Biochemist: What are the two sequences?

Structural biologist: The target is a class I SAM-dependent methyltransferase from Thermococcus: MSLEELYSYLRGYMDPGSETARKRYMALKAFFNWTVKKTLLPDGRRLRILDLCAGTGIAGAALLEVLKEWGVEASLTLVDKRKEDILKVESWLSGEGEVYGAVMDCLDDLSKLGEFDVALMWGYTMAHFDPYQAADLFANVSRVLTPSGVFMIEEMDRFGTFFYRGAYREIVPEVKGENYTVVSLDEGYDPLRGVILRSYYRLPGSEKIGEIETRYWDLAGLAGMGKLVFEKVKIIPRKEHGNVEVGDILYFREPKTQRA

The starting binder is a nanobody, numbered sequentially along its chain: QVQLQESGGGLVQAGDSLRLSCTTSGSILNILTTGWFRQAPGEEREFGASISWTGRTRYADSVKGRFTISRDNAKNTVYLQMNSLKAEDTAVYYCAATNSVRSRDARYYQYWGQGTQVTVSS

Backbone model:
Amino acid sequence: MSLEELYSYLRGYMDPGSETARKRYMALKAFFNWTVKKTLLPDGRRLRILDLCAGTGIAGAALLEVLKEWGVEASLTLVDKRKEDILKVESWLSGEGEVYGAVMDCLDDLSKLGEFDVALMWGYTMAHFDPYQAADLFANVSRVLTPSGVFMIEEMDRFGTFFYRGAYREIVPEVKGENYTVVSLDEGYDPLRGVILRSYYRLPGSEKIGEIETRYWDLAGLAGMGKLVFEKVKIIPRKEHGNVEVGDILYFREPKTQRA
Amino acid sequence: QVQLQESGGGLVQAGDSLRLSCTTSGSILNILTTGWFRQAPGEEREFGASISWTGRTRYADSVKGRFTISRDNAKNTVYLQMNSLKAEDTAVYYCAATNSVRSRDARYYQYWGQGTQVTVSS
């Protein structure tokens, strides 16, 4: 079982033909419309969007379509390891447009992609990064944003939810499909990297489909890491933006100067 | 650094068939779409057909039903099968490649072949 196959079980299938995925897409459009109304994006009539770990590009596509509705010219570049998922972005979009794909790891050097005004990391994906990887990610993103650039991450406070409020479980049903359930099991904690190893099984039966290291970030910890490379940092909780279908937002802007 | 090489052009009679080939070499990992464009003398390049890495195809209305685009990923080759050729199909045919997931517009294509002449006599 490849790591990419395991991730397809875990991401909650975001196929554009799925009713669940289309409901989420509409919620994302509403959220991004809110960000335009609140002037949270860089000024200008033309914005270049970078969608990191994009999957099918649901978030980048939603922002691109909203900007079009506001009369703002925009381009979208999707970064993901899975070429076939990148190609599904077309199903979110209406008409022709500047939409590009980069088949690569988002932790790799992004500078070859050019410069961007808005970067996105959507879908609660920071749990897949330990603190060293998160530091690299923030540095990589800051290097490819304009001086007025914005980076937004959709997340939740996992430490608060799972450990402070006690929702952590040794066994977790992660995905319920038509004829199967994927469960995860705690296999141990690595204090040197700050991750819990979780193994994944498909039921009925007991087929092990993979293992993932998971870090239960608090929002403040992620915001603090971004503060090292961004001048302005804000956490926008769900209560503030009001969209129950969208997570808390880590909002970073103005990359610090002088990156070598 | 992507290179495209067309082959298979030539002179044919109206009603005949012809198959063009486009072989891609170099740094092809990020090539998501390969297309065929054509240019008649004194005209701008016109979209003909495109195919994504996963096999999704698109056609201009003028060639739909007569042309078929296909790909062989093992050979890094894209084919344009042109059937029921007409005098209006006379043009230089260009293979092009892009990292765009959707493009019928030549401006989104970064890599171009040198072209192969197709001439259809009546």

The site spans a target helix from K83 to S91, a loop at E96 to E98, and a strand from V99 to V103. Every structure and outcome here is computed, not measured.

Biochemist: Since the numbers overlap, let's take residues as the binder's unless we say "target". The first candidate swaps N30P in CDR1 and V101A in CDR3. What do the originals touch?

Structural biologist: N30 hydrogen-bonds to target V103's backbone. V101 rests against target L87, V89 and V99, pairing backbones with the last. The result is a large predicted loss, with no reliable placement. Proline removes a hydrogen-bond donor and alanine offers less hydrophobic surface; either could matter.

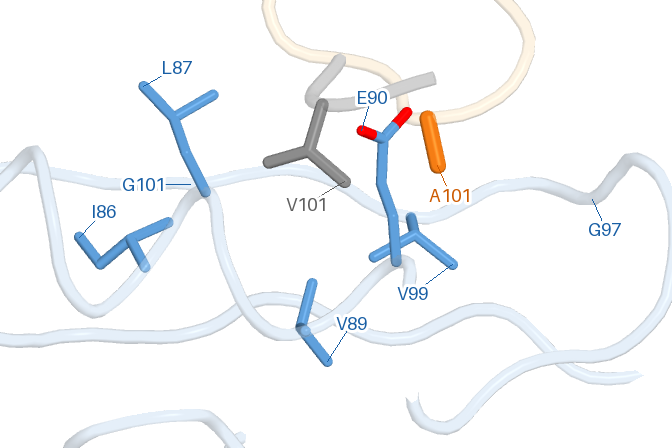
V101A overlaid on the parent's pose near target L87, V89 and V99, with the old side chain gray, the new orange and the target blue. Each close-up shows one of several predicted models, with close polar atoms joined by dashes; a bond that most other predictions lack is treated as absent in the text.

Biochemist: What about T33V with S100R?

Structural biologist: T33 has no lasting contact, while S100 meets target Y100 and bonds to target V99's backbone. This pair gives a predicted gain and becomes the parent. R100 lies along target E98 and Y100 and bonds to target G97's backbone, while S103 and R104 gain bonds to target E96. Arginine plausibly suits this acidic stretch, though V33, still out of contact, could help indirectly.

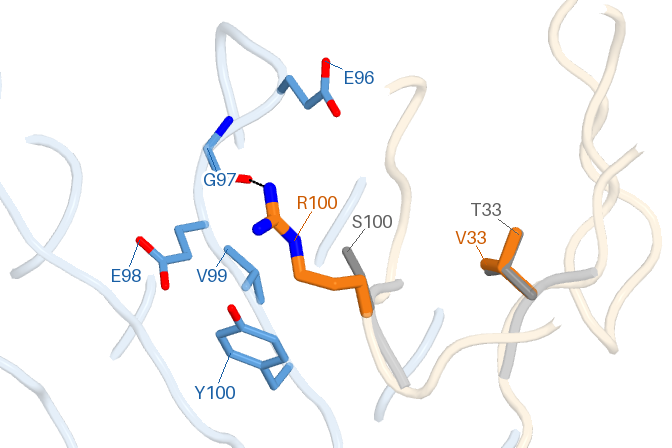
S100R and T33V, with target G97, E98 and Y100.

Biochemist: And T54F with V101W?

Structural biologist: T54, in CDR2, sits against target E84 and L87, and V101 against target V89 and V99. A large predicted loss follows, and the pose becomes uncertain. Either ring may be too bulky.

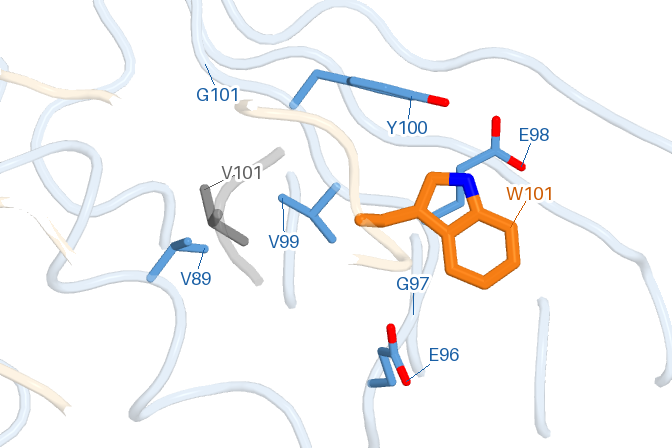
V101W overlaid on the parent's pose near target V89 and V99.

Biochemist: How do S52T and R100F fare?

Structural biologist: S52 grazes target L87; R100 spans target G97, E98 and Y100. The predicted loss is large, leaving no dependable pose. Phenylalanine cannot supply arginine's charge or hydrogen bonds, but S52T may share the blame.

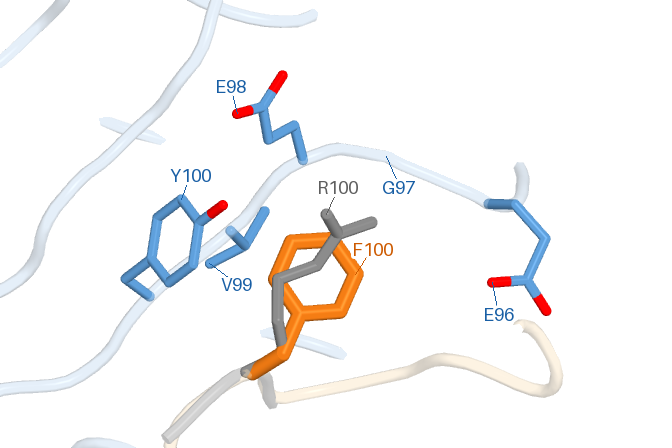
R100F with target G97, E98 and Y100.

Biochemist: Next, R58E with S103N?

Structural biologist: R58 forms a salt bridge with target E90, and S103 bonds to target E96. They bring a large predicted loss, without a settled pose. A glutamate facing target E90 would probably be repelled, although S103N's part is unknown.

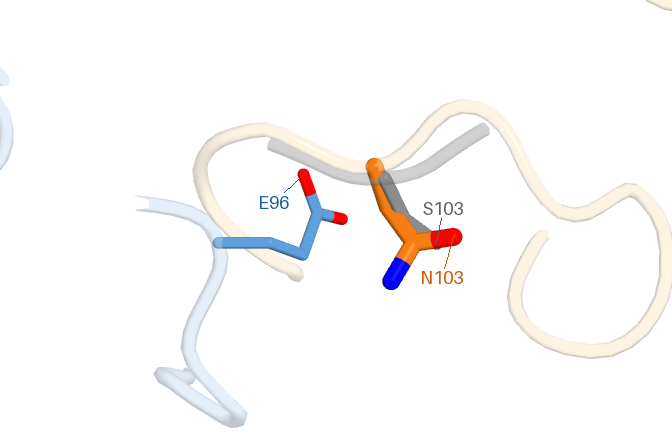
S103N with target E96.

Biochemist: What happens with R100S and V101F?

Structural biologist: R100 holds target G97, E98 and Y100, and V101 the target's V89 and V99. The prediction is essentially unchanged, so the parent stays. F101 adds target I86, L87 and E90, but S100 keeps only target Y100, and R102 loses its bridge to target E90. These effects may cancel. Position 101 can evidently accommodate some aromatic bulk.

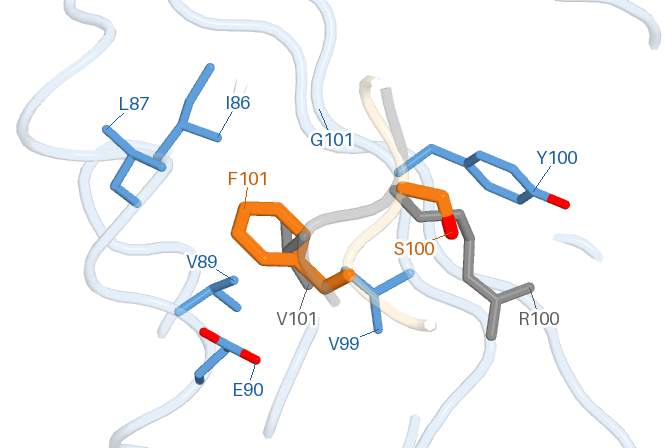
V101F and R100S, with target I86, L87, V89 and Y100.

Biochemist: And L32G with V101L?

Structural biologist: L32 lies against target K83, L87 and G101, while V101 meets the target's two valines. Here comes a large predicted loss, with no trustworthy placement. Since phenylalanine fits at 101, I suspect the removal of L32's hydrophobic side chain, but neither swap is isolated.

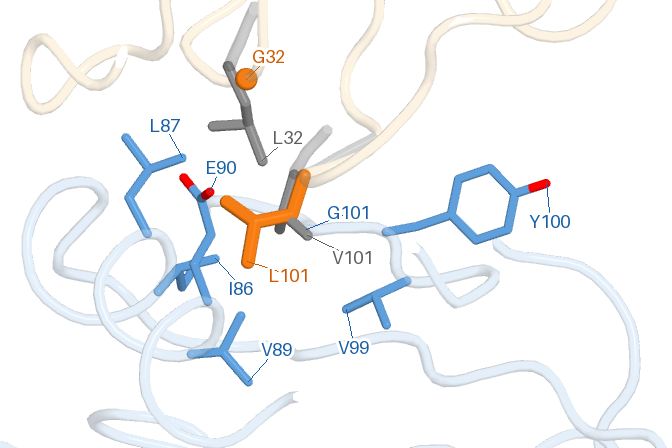
V101L and L32G overlaid on the parent's pose near target L87, V89 and G101.

Biochemist: What of R56S with N99R?

Structural biologist: R56 leans on target E90. N99 touches target Y100 and pairs backbones with target G101. The candidate takes a large predicted loss and has no clear pose. Serine removes a positive charge near the glutamate, and arginine might crowd the strand pairing.

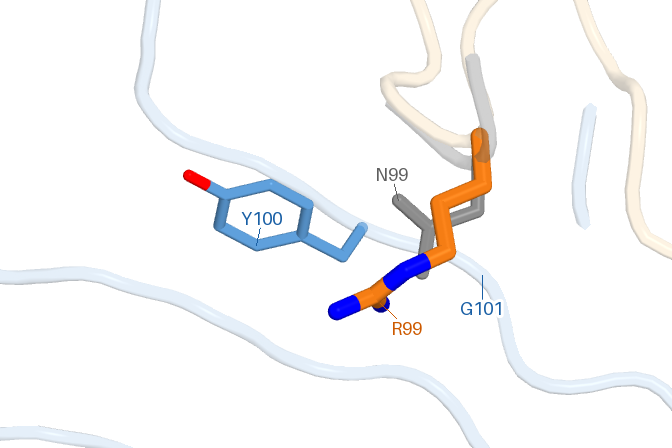
N99R with target Y100 and G101.

Biochemist: Then L29P with V101I?

Structural biologist: L29 contacts target V103, and its backbone bonds to target K83; V101 sits on target V89 and V99. It is a predicted loss. I101 preserves valine's contacts, whereas P29 only brushes its partners, suggesting that proline distorts CDR1.

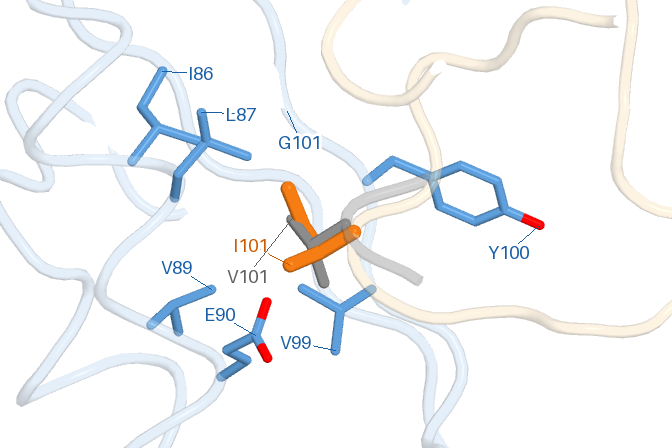
V101I with target V89 and V99.

Biochemist: And V101I alone?

Structural biologist: It replaces that same valine on target V89 and V99. There is no appreciable predicted change, and the parent stands. I101 keeps the backbone pairing and reaches target E90; N99 and R102 gain hydrogen bonds, while S103 and R104 lose theirs to target E96. Isoleucine's neutrality points to L29P as the cause of the previous loss.

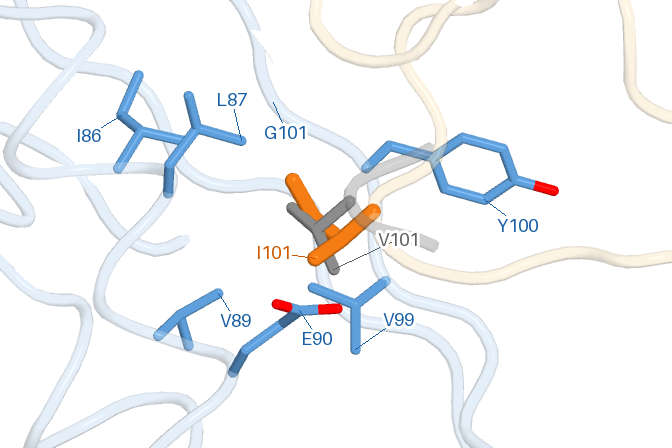
V101I with target V89, E90 and V99.

Biochemist: How about L29V with R58Y?

Structural biologist: L29 engages target K83 and V103, and R58 bridges to target E90. A predicted gain makes this the new parent. V29 retains leucine's contacts, Y58 both hydrogen-bonds to target E90 and lies against it, and V101 regains target L87. Tyrosine's ring and hydroxyl may serve better than charge here, though the swaps share the credit.

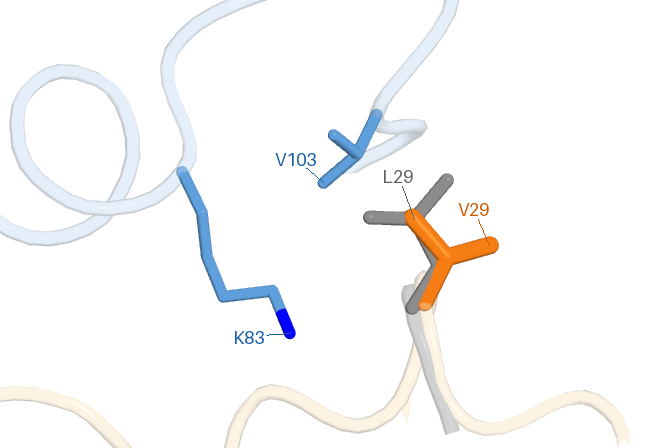
L29V with target K83 and V103.

Biochemist: What does N99D do?

Structural biologist: N99 touches target Y100 and pairs with target G101. Swapping it produces a predicted loss. D99 keeps the backbone pairing but loses the tyrosine contact. A negative charge is probably unwelcome on this acidic surface.

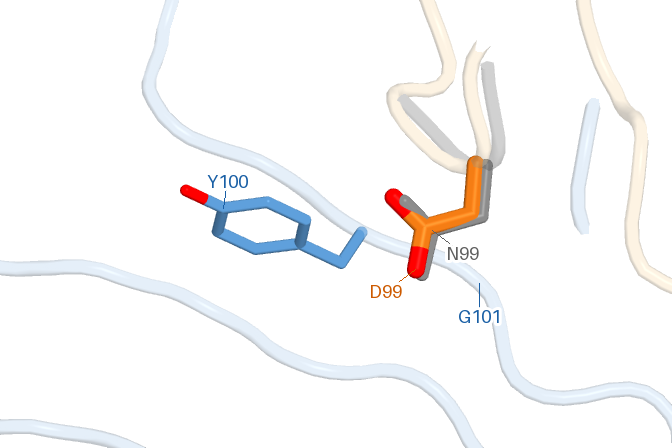
N99D with target Y100 and G101.

Biochemist: And R102D?

Structural biologist: R102 rests against target E90 and E96. That swap is also a predicted loss. D102 leaves target E96 and puts a like charge beside target E90, which Y58 stops lying against. Repulsion is a likely contributor.

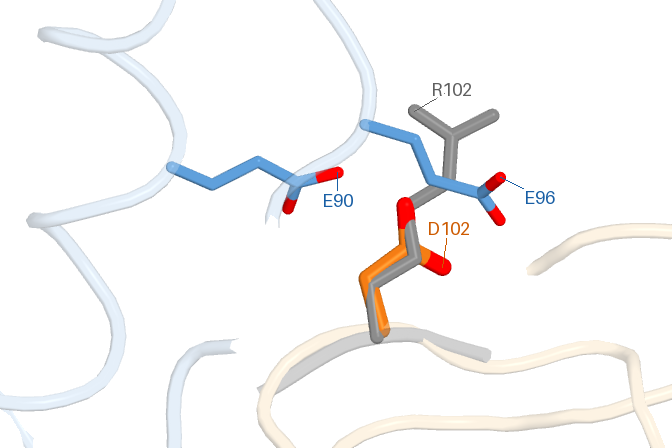
R102D with target E90 and E96.

Biochemist: What about R102T with R104S?

Structural biologist: R102 touches those two glutamates, and R104's backbone bonds to target E96. Together they yield a predicted loss. S104 keeps its backbone bond, but T102 reaches only target E90. Both replacements at 102 are short and give up target E96, so arginine's reach and charge probably count, though R104S may contribute.

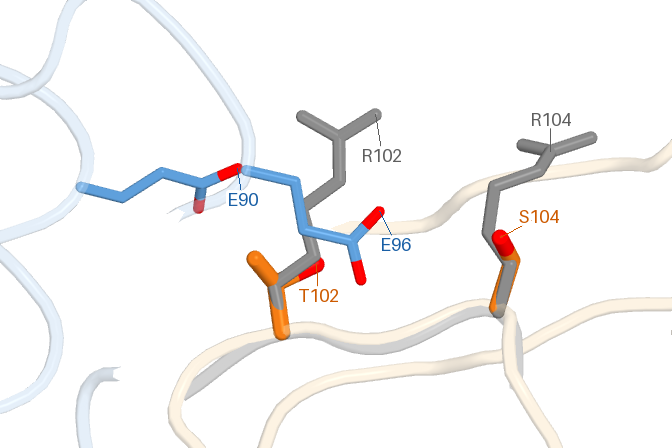
R102T and R104S, with target E90 and E96.

Biochemist: And Y58N with R100I?

Structural biologist: Y58 holds target E90; R100 covers target G97, E98 and Y100. The outcome is a predicted loss. N58 makes no stable contact, and I100 retains only target Y100. Both seem too short to replace the polar contacts.

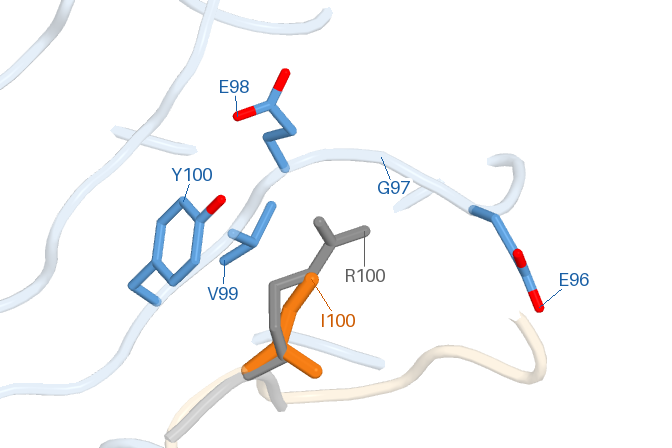
R100I with target G97, E98 and Y100.

Biochemist: What comes of Y108D, in CDR3?

Structural biologist: Y108 just skims target Y100. The swap earns a predicted gain and is carried forward. D108 has no persistent target contact, so the interface offers no explanation.

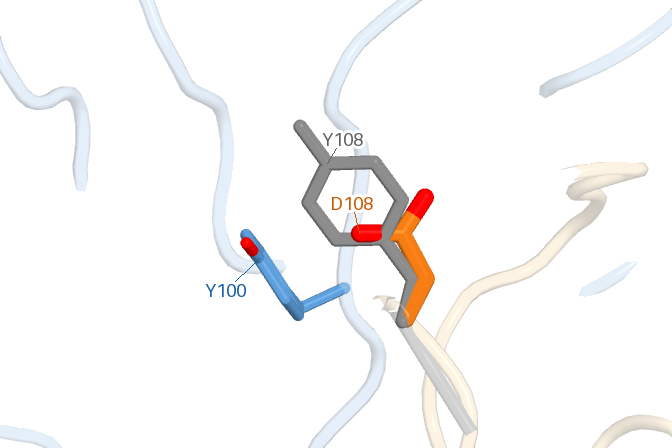
Y108D with target Y100.

Biochemist: And W53Y with R104T?

Structural biologist: W53, in CDR2, lies on target K83, and R104's backbone bonds to target E96. This is a predicted gain, and both swaps stay. Y53 contacts target K83 and E84, while T104 hardly reaches target E96. The smaller ring may fit the charged helix better, but its effect is not isolated.

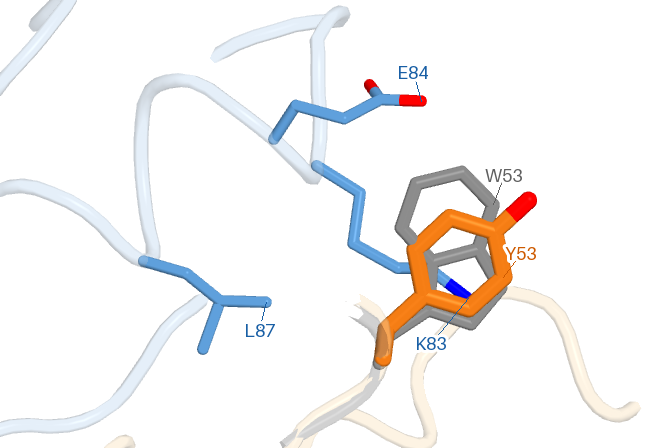
W53Y with target K83, E84 and L87.

Biochemist: Which design is best overall?

Structural biologist: That last one, a large predicted gain over the start, with a confidently modelled interface. It carries L29V, T33V, W53Y, R58Y, S100R, R104T and Y108D: QVQLQESGGGLVQAGDSLRLSCTTSGSIVNILVTGWFRQAPGEEREFGASISYTGRTYYADSVKGRFTISRDNAKNTVYLQMNSLKAEDTAVYYCAATNRVRSTDARDYQYWGQGTQVTVSS

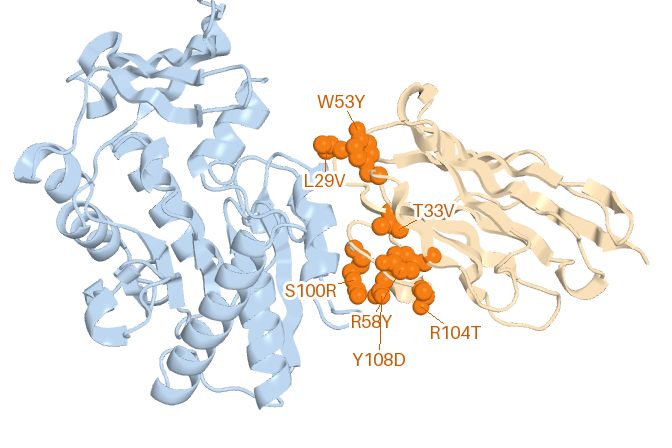
The final complex, with the target pale blue, the binder pale orange and side chains that differ from the start as orange spheres.

Biochemist: So what does this target want?

Structural biologist: The predictions favor a CDR3 that pairs backbones with the target strand through N99 and V101, with a hydrophobic side chain at 101 against target V89 and V99. Valine and isoleucine do about equally well there. Arginines at 100 and 102 suit the acidic patch of target E90, E96 and E98, while R56 and Y58 also hold target E90. Toward target K83 and V103, the favored design uses hydrophobic V29 and L32, hydrogen-bonding N30 and aromatic Y53.

They disfavor acids at 99 and 102, and probably 58, along with proline in CDR1 and stripping the side chain from 32. Much of that rests on paired swaps, so it is tentative. Charge also depends on location: aspartate is favored at 108, where it makes no lasting contact with the target.